Target, a DUF2316 family protein from Aerococcus (possibly a single domain): MSLTYSQQKATIREFQEAVMRSNLTIQEIAGDFKTSQKRIDAILNLQPLGIEEPWILKECLNEKITDQGNSPVKFTALRGDYHQYGFLNSSRIG

Starting nanobody: DVQLVESGGGLVQPGGSLRLSCAASESFANVHLRAWYRQGPGEQRELVAVITRGGVGFYADSVKGRFTISRDNAKNMVYLLMSNLRPEDTAVYYCNRYKDGPWGQGTQVTVSS

A model of the two together, with the target as the first chain:
């Protein structure tokens, strides 16, 4: 699964908006993902380790936004059935 | 401190079902992502399913369509309903935050005829 260049740029902008609307710091997001702030920045710029990470981050941010009574961000490329993606195929196997 | 108790494991035949439960301390109620992991014999622990606070689930390909993760936020409970179990699902199952310790004792699931 890959996004076009146009979709990637749009998704990065949508993530920026979602972070702003969520009132979450990068540190708080990193805590939820059990990772560093640099890794969260990488996910927000579509350089994740796991393909599932952008999909999970989208859902988390929009849930926080909705809990605050604000309108969620509409993600134009990260939509549809996330079960169609093999997101956990990137799980570490030693 | 975080307290985790996994339960509901057991011995089942192929094609059977089990429902795992995870009781967690109140500190897990503030975490948006909850997860189930498993570790089979001689394998590394692998992520099985993740659920958001709003109830949206994500699954490993190996279990998609057979397992259902759910949560009851009022009770600080997370569940894993496992259906159509296969021998390769044999493992110790752990619940936790997404990609975070601490780890409980786990609950053993054994699928064998």
């Amino acid at each position: 699964m890959s996004l076009t260049y146009s979709q990637q740029k749009a998704t990065i902008r949508e993530f920026q908006e979602a972070v702003m609307r969520s009132n979450l710091t990068i540190q708080e997001i990193a805590g939820d993902f059990k990772t560093s702030q640099k890794r969260i920045d990488a996910i927000l710029n579509l350089q994740p380790l796991g393909i599932e990470e952008p999909w999970i981050l989208k859902e988390c941010l929009n849930e926080k936004i909705t809990d605050q009574g604000n309108s969620p961000v509409k993600f134009t490329a990260l939509r549809g059935d996330y079960h169609q993606y093999g997101f956990l195929n990137s799980s570490r196997i030693g | 401190d975080v307290q985790l108790v996994e339960s509901g494991g057991g011995l089942v035949q192929p094609g059977g079902s089990l429902r795992l439960s995870c009781a967690a301390s109140e500190s897990f109620a503030n975490v948006h992502l909850r997860a189930w992991y498993r570790q089979g014999p001689g394998e590394q622990r692998e992520l099985v399913a993740v659920i958001t606070r709003g109830g949206v689930g994500f699954y490993a390909d190996s279990v998609k369509g057979r397992f259902t993760i759910s949560r009851d936020n009022a009770k600080n409970m997370v569940y894993l309903l496992m259906s159509n179990l296969r021998p390769e699902d044999t493992a110790v199952y752990y619940c936790n935050r997404y990609k975070d310790g601490p780890w409980g004792q786990g609950t053993q699931v054994t699928v064998s005829s």

The site was largely helical. It combined the target's nonpolar Phe33, Ile43, Trp55, Ile56 and Cys60 with acidic Asp32, Glu52, Glu53, Glu59 and Glu63, basic Lys34 and Arg39, and a flank around Tyr82 and His83. The nanobody met it with all three CDR loops. Numbering is sequential along each chain, rather than by an antibody scheme.

All structures and binding outcomes here were computed, not measured. Each design was made from, and compared with, the best so far, called the template. Every swap refers to the nanobody.

## Design 1: position 54

The CDR2 swap p.Gly54Leu was predicted to impair binding. Gly54 had made a backbone hydrogen bond to the target's Glu63. The variant could not be placed reliably, which left the cause uncertain, and the starting nanobody remained the template.

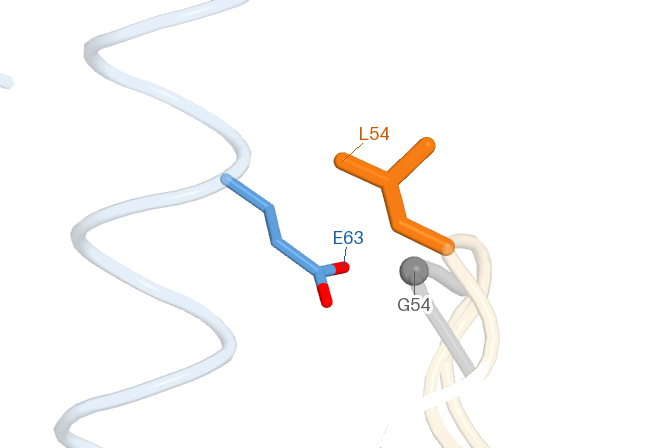
The swap p.Gly54Leu near target Glu63, with the old side chain gray, the new one orange and target residues blue, as in all close-ups. In every panel, a dashed line is a polar contact in that particular model; some don't hold up in repeat predictions, and the text doesn't count them.

## Design 2: position 56

With p.Val56Thr in CDR2, predicted binding was essentially unchanged. Valine had rested against the target's Glu59 and Tyr82. Threonine, similar in shape but carrying a hydroxyl, lost the tyrosine contact and hydrogen-bonded to Glu59, while the nanobody's Arg97 came against target Lys34. Gains and losses apparently balanced, and the swap was not kept.

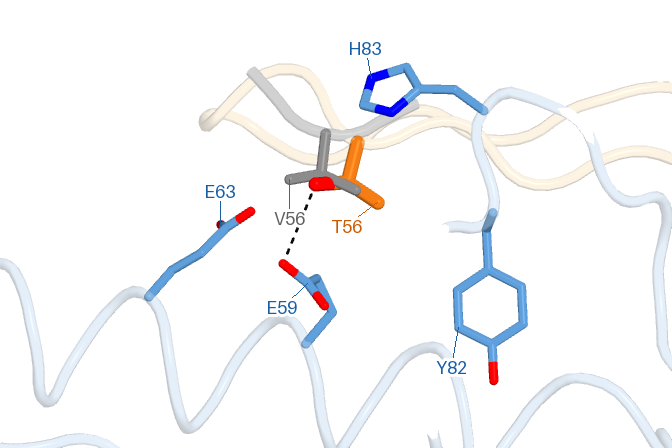
The swap p.Val56Thr with target Glu59, Glu63, Tyr82 and His83.

## Design 3: position 100

The CDR3 swap p.Asp100Ser made no appreciable difference to predicted binding. Aspartate had lain against the target's Lys34, whereas serine found no lasting partner. Despite the complementary charges, that contact seemed to contribute little. The template stood.

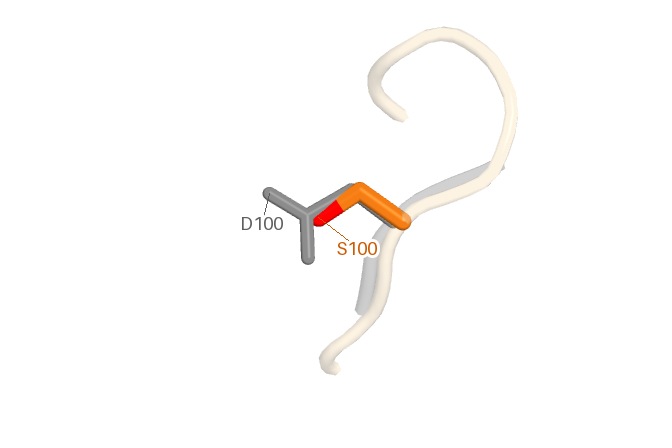
The swap p.Asp100Ser, with the old binder laid onto the new pose and no target residue near enough to draw.

## Design 4: positions 52, 55 and 57

Together, p.Thr52Val, p.Gly55Asn and p.Gly57Gln were predicted to impair binding severely. Thr52 had hydrogen-bonded to the target's Glu63, which a valine side chain cannot do, and the glycines had only grazed target Glu63 and His83. No dependable pose emerged, and no single swap could be blamed. All were dropped.

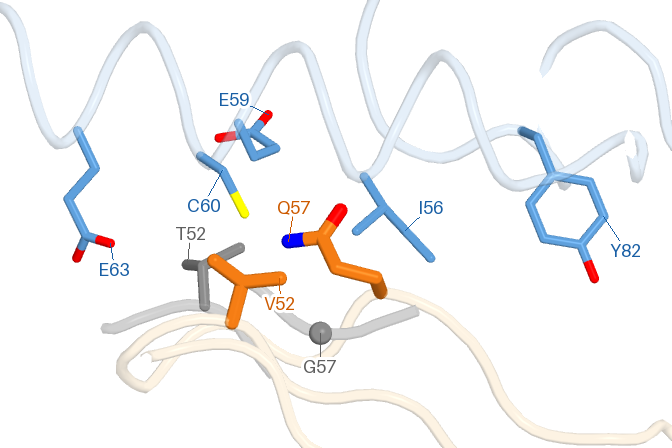
The swaps p.Thr52Val and p.Gly57Gln with target Ile56, Glu59, Cys60, Glu63 and Tyr82.

## Design 5: positions 32, 34 and 56

The combination of p.His32Gln, p.Arg34Met and p.Val56Thr was predicted to improve binding. In CDR1, His32 had lain against the target's Cys60, whereas glutamine lay against its Asp32. Neither residue at nanobody position 34 made a lasting contact, and Thr56 touched target Glu59 without reaching Tyr82. Since p.Val56Thr alone had been neutral, the CDR1 swaps were plausible contributors, though neither was isolated. This design became the template.

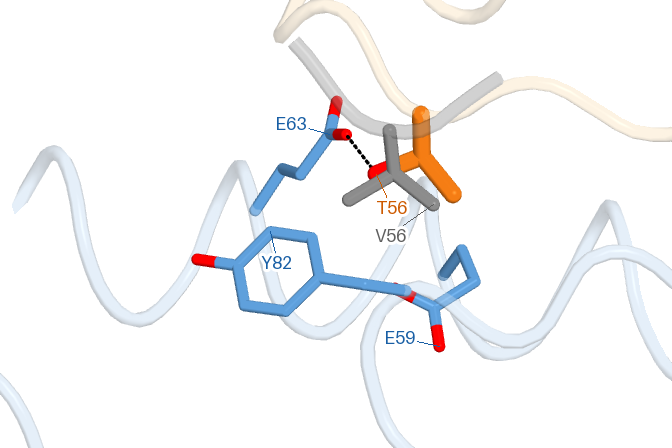
The swap p.Val56Thr with target Glu59, Glu63 and Tyr82.

## Design 6: position 59

Predicted binding held level after p.Tyr59Arg. Tyrosine had brushed the target's Phe87 and Leu88, and arginine brushed its Tyr82 and Tyr85 instead. One marginal contact seemingly replaced another, and the template was retained.

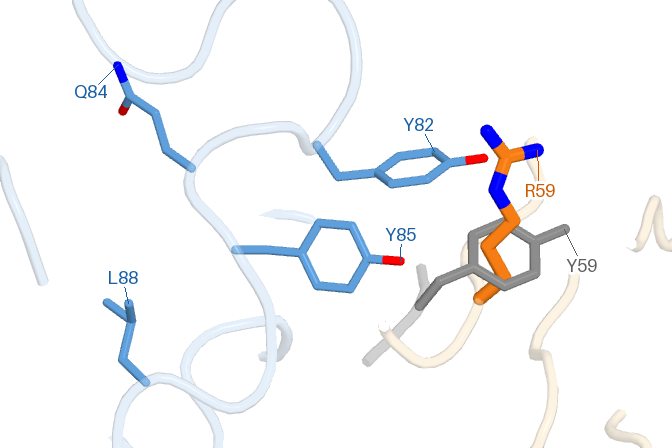
The swap p.Tyr59Arg with target Tyr82, Gln84, Tyr85 and Leu88.

## Design 7: positions 57, 58 and 100

A design carrying p.Gly57His, p.Phe58Tyr and p.Asp100Gln was predicted to impair binding greatly. Phe58 had nestled against the target's Trp55, Ile56 and Glu59, while Gly57 and Asp100 had been peripheral. An added ring or hydroxyl might have crowded CDR2, but the pose was too uncertain to tell. None was carried forward.

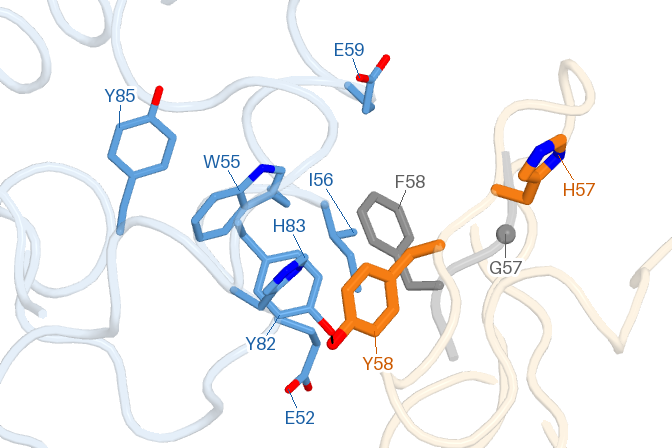
The swaps p.Phe58Tyr and p.Gly57His with target Glu52, Trp55, Ile56, Glu59, Tyr82, His83 and Tyr85.

## Design 8: position 98

In CDR3, p.Tyr98Asn was predicted to impair binding. Tyrosine had both hydrogen-bonded to the target's Glu52 and leaned on its Ile56. Asparagine lay against target Lys34 instead, the pose moved, and the nanobody's Leu33 lost target Cys60. The shorter amide probably could not supply tyrosine's combination of reach and nonpolar surface. Tyr98 stayed.

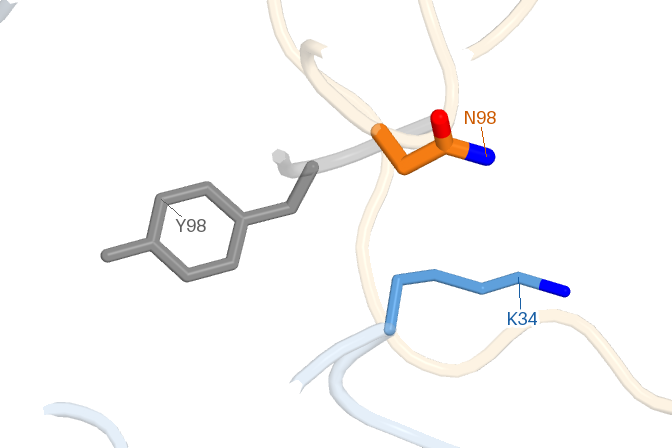
The swap p.Tyr98Asn beside target Lys34, with the old binder laid onto the new pose.

## Design 9: positions 34, 56 and 99

Combining p.Met34Arg, p.Thr56Val and p.Lys99Leu left predicted binding about where it was. The first two restored starting residues with little change in contacts. Lys99 had formed a salt bridge with the target's Glu53 but sat near its like-charged Arg39. Leucine shed both interactions and only skimmed target Phe33 and Arg39, so lost attraction may have been offset by relieved repulsion. The template did not change.

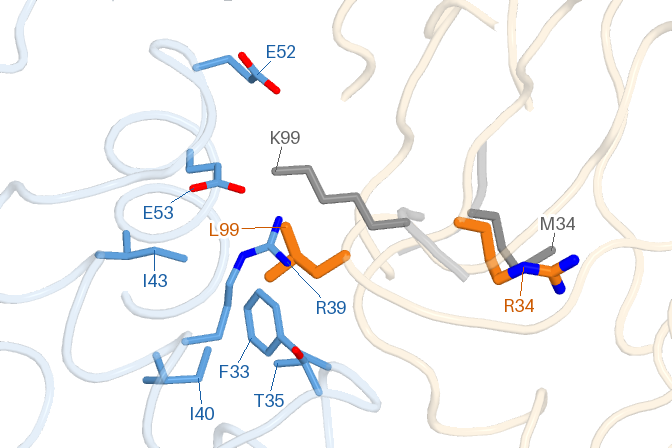
The swaps p.Lys99Leu and p.Met34Arg with target Phe33, Thr35, Arg39, Ile40, Ile43, Glu52 and Glu53.

## Design 10: position 99

On its own, p.Lys99Phe was predicted to improve binding greatly. In place of lysine's salt bridge and charge conflict, the ring settled against the target's Phe33, Thr35, Arg39 and Ile43. The pose shifted, bringing the nanobody's Val31 onto target Phe33 and Lys34 and giving its Gln32 a backbone-to-backbone hydrogen bond with target Asp32.

Leucine had also removed the charge, in a design that gained nothing, so the benefit probably came from filling this patch. A flat aromatic ring suits both nonpolar neighbours and the long side chain of an arginine. This design became the template.

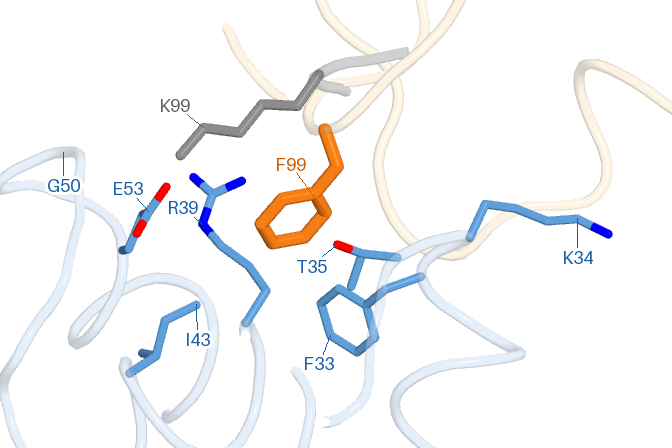
The swap p.Lys99Phe with target Phe33, Lys34, Thr35, Arg39, Ile43, Gly50 and Glu53.

## Design 11: positions 33, 50 and 54

A steep fall in predicted binding followed p.Leu33Gly, p.Val50Ile and p.Gly54Phe. Leu33 had covered the target's Phe33, Ile56 and Cys60, Val50 had met its Ile56, and Gly54 had grazed its Glu63. Removing leucine's side chain could have left a cavity, but with several swaps and no trustworthy pose this remained conjecture. The template was kept.

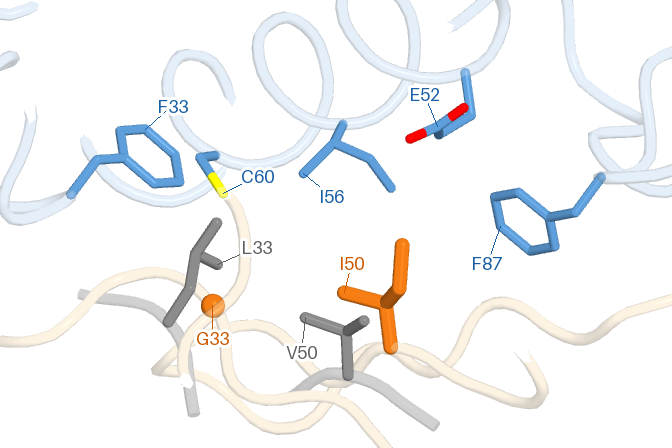
The swaps p.Leu33Gly and p.Val50Ile with target Phe33, Glu52, Ile56, Cys60 and Phe87.

## Design 12: positions 50, 98 and 99

The set p.Val50Ile, p.Tyr98Ile and p.Phe99Trp was predicted to impair binding sharply. In the template, Tyr98 hydrogen-bonded to the target's Glu52 and Glu53, bonds that an isoleucine side chain cannot offer. The other swaps added bulk where Val50 and Phe99 already touched the target. No convincing pose was found to separate these effects, and the design was set aside.

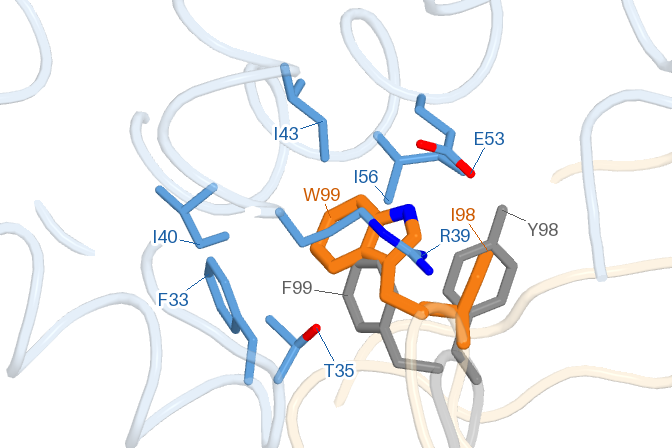
The swaps p.Phe99Trp and p.Tyr98Ile with target Phe33, Thr35, Arg39, Ile40, Ile43, Glu53 and Ile56.

## Design 13: position 33

The single swap p.Leu33Phe was predicted to impair binding severely. Leucine had fitted among the target's Phe33, Ile56 and Cys60, whereas the variant had no reliable placement. As both residues are hydrophobic, the larger, rigid ring was the likely difficulty. Leu33 was retained.

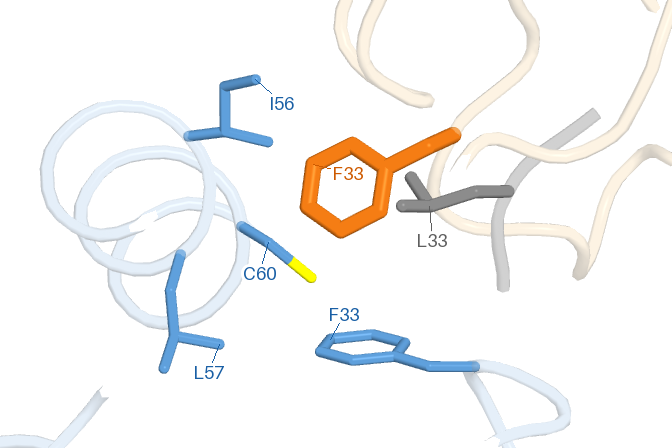
The swap p.Leu33Phe with target Phe33, Ile56, Leu57 and Cys60.

## Design 14: positions 30, 58 and 59

With p.Asn30Leu, p.Phe58Trp and p.Tyr59Phe, predicted binding was greatly impaired. Position 30 lost a faint contact with the target's Lys34. Trp58 met target Glu52 and Ile56, giving up Trp55, Glu59 and Tyr82, and position 59 traded backbone hydrogen bonds with target Tyr82 and His83 for contact with Gln84.

The pose moved, and although the nanobody's Thr52 gained packing on target Glu63, its Val31 lost target Phe33 and its Tyr98 lost the bond to target Glu53. The disturbance thus seemed to spread across the loops, and the template stood.

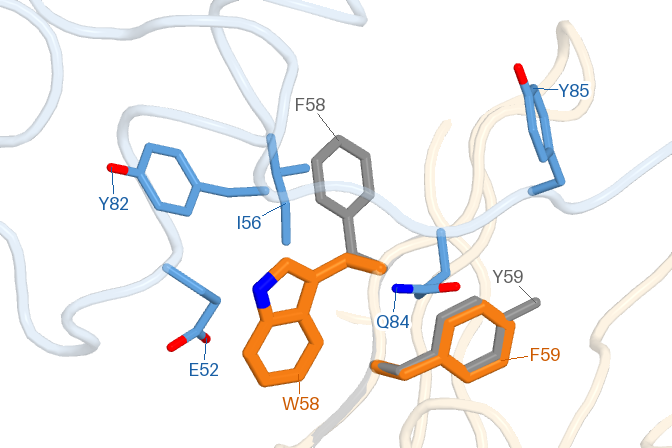
The swaps p.Phe58Trp and p.Tyr59Phe with target Glu52, Ile56, Tyr82, Gln84 and Tyr85, the old binder laid onto the new pose.

## Design 15: position 58

The swap p.Phe58Thr was predicted to impair binding heavily. Phenylalanine had spanned the target's Trp55, Ile56, Glu59 and Tyr82. The variant's pose was uncertain, but a small polar side chain presumably could not cover that surface. It was not adopted.

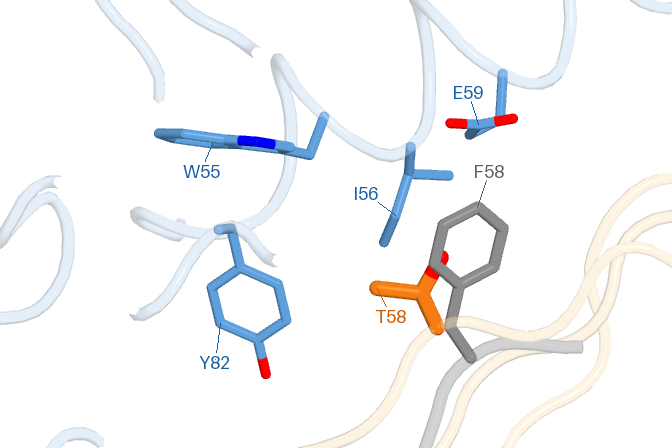
The swap p.Phe58Thr with target Trp55, Ile56, Glu59 and Tyr82.

## Design 16: positions 54, 59 and 99

Jointly, p.Gly54Leu, p.Tyr59Asn and p.Phe99Leu were predicted to impair binding greatly. Leu54 packed against and made a backbone hydrogen bond to the target's Glu63, Asn59 preserved tyrosine's backbone bonds, and the nanobody's Arg53 gained a salt bridge to target Asp67. Leu99, however, left phenylalanine's patch and merely brushed target Lys34, which the nanobody's like-charged Arg97 also approached. The CDR1 contacts that had arrived with Phe99 vanished, pointing to position 99 without isolating it. The template was unchanged.

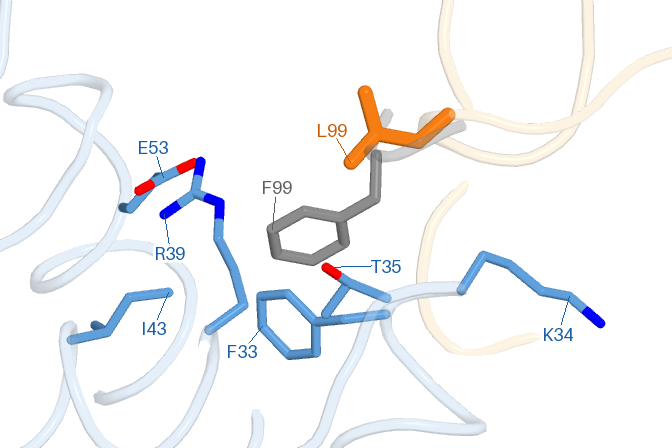
The swap p.Phe99Leu with target Phe33, Lys34, Thr35, Arg39, Ile43 and Glu53.

## Design 17: position 58

Taken alone, p.Phe58Trp was predicted to impair binding, so the template remained. The larger ring kept the target's Ile56 and Tyr82 but exchanged Trp55 and Glu59 for Glu52. The nanobody's Thr52 and Thr56 picked up packing on target Glu63 and Trp55, respectively, yet its Tyr98 lost the hydrogen bond to target Glu53. Extra aromatic area apparently did not make up for the altered fit.

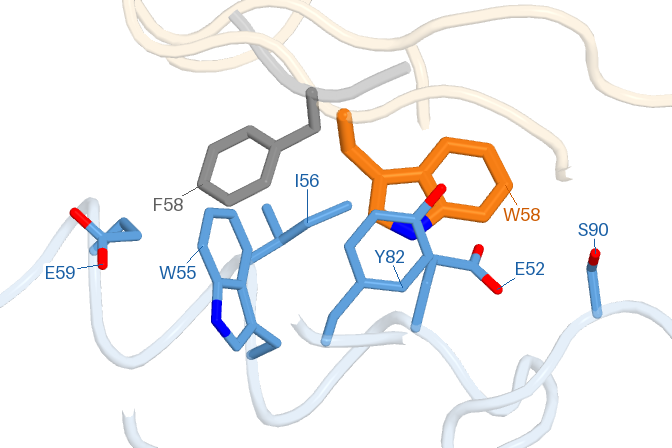
The swap p.Phe58Trp with target Glu52, Trp55, Ile56, Glu59, Tyr82 and Ser90.

## Design 18: positions 30, 59 and 98

Predicted binding suffered badly with p.Asn30Tyr, p.Tyr59Arg and p.Tyr98His. Tyr30 found no stable partner, and Arg59 lost the backbone bonds to the target's Tyr82 and His83. His98 only skimmed target Phe33, Glu52 and Ile56, without tyrosine's hydrogen bonds. The pose shifted, CDR1 contacts were lost, and the nanobody's Arg97 neared target Lys34. Position 98 was a suspect, although p.Tyr59Arg had been neutral only on an earlier template. None of the swaps was kept.

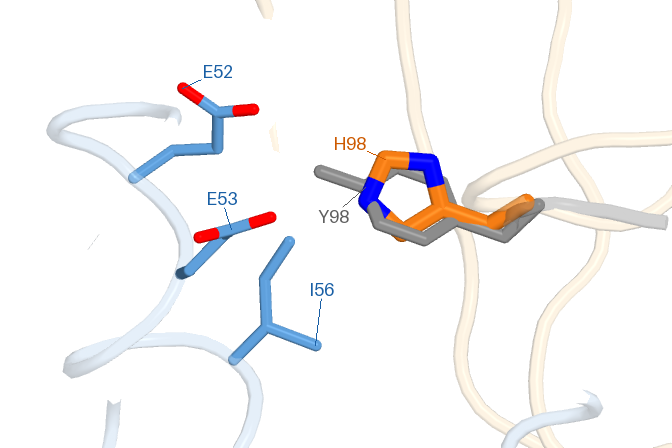
The swap p.Tyr98His with target Glu52, Glu53 and Ile56.

## Design 19: position 58

The swap p.Phe58Ala was predicted to impair binding severely, and the template was retained. It removed the ring that had rested on the target's Trp55, Ile56, Glu59 and Tyr82, and no credible pose remained. Together with the threonine and tryptophan results, this suggested a need for a ring of phenylalanine's size.

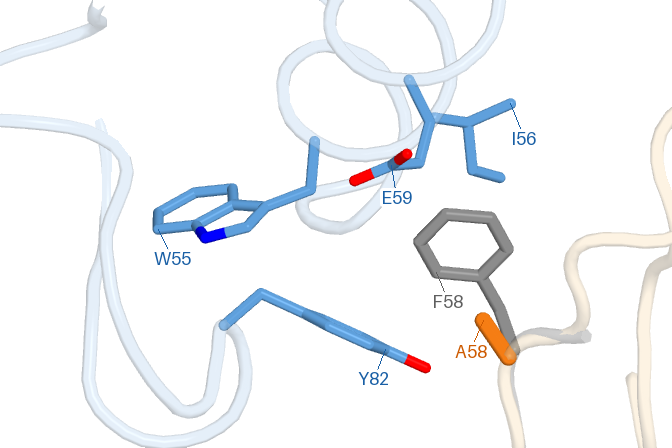
The swap p.Phe58Ala with target Trp55, Ile56, Glu59 and Tyr82, the variant laid onto the earlier design's pose.

## The resulting nanobody

Design 10 was the best overall: DVQLVESGGGLVQPGGSLRLSCAASESFANVQLMAWYRQGPGEQRELVAVITRGGTGFYADSVKGRFTISRDNAKNMVYLLMSNLRPEDTAVYYCNRYFDGPWGQGTQVTVSS

It carried p.His32Gln, p.Arg34Met, p.Val56Thr and p.Lys99Phe. Its interface was modelled with confidence, and it was predicted to bind far better than the starting nanobody.

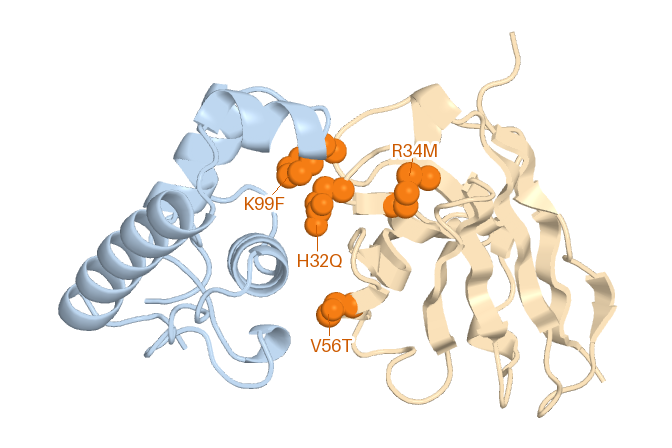
The final complex, with the target pale blue, the binder pale orange and side chains that differ from the start as orange spheres.

## What the predictions favored

The predictions favored closely fitted nonpolar side chains at three nanobody positions: Phe99 against the target's Phe33, Thr35, Arg39 and Ile43; Leu33 against its Phe33, Ile56 and Cys60; and Phe58 across its Trp55, Ile56, Glu59 and Tyr82. They also favored Tyr98, whose long, hydroxyl-bearing side chain bonded to target Glu52 and Glu53.

In support, the nanobody's Thr52 and Thr56 hydrogen-bonded to target Glu63, its Val31 and Val50 added packing, and its Gln32 and Tyr59 made backbone bonds. Nanobody positions 56, 59 and 100 tolerated the single swaps tried on early templates.

The predictions argued against enlarging Leu33, shrinking or enlarging Phe58, shortening Tyr98, or placing a positive charge at position 99 beside the target's Arg39. Designs that replaced the CDR2 glycines also fared poorly, though for unresolved reasons. Fit appeared to matter more than hydrophobicity alone, since phenylalanine gave the largest predicted gain at position 99 and a severe predicted loss at position 33.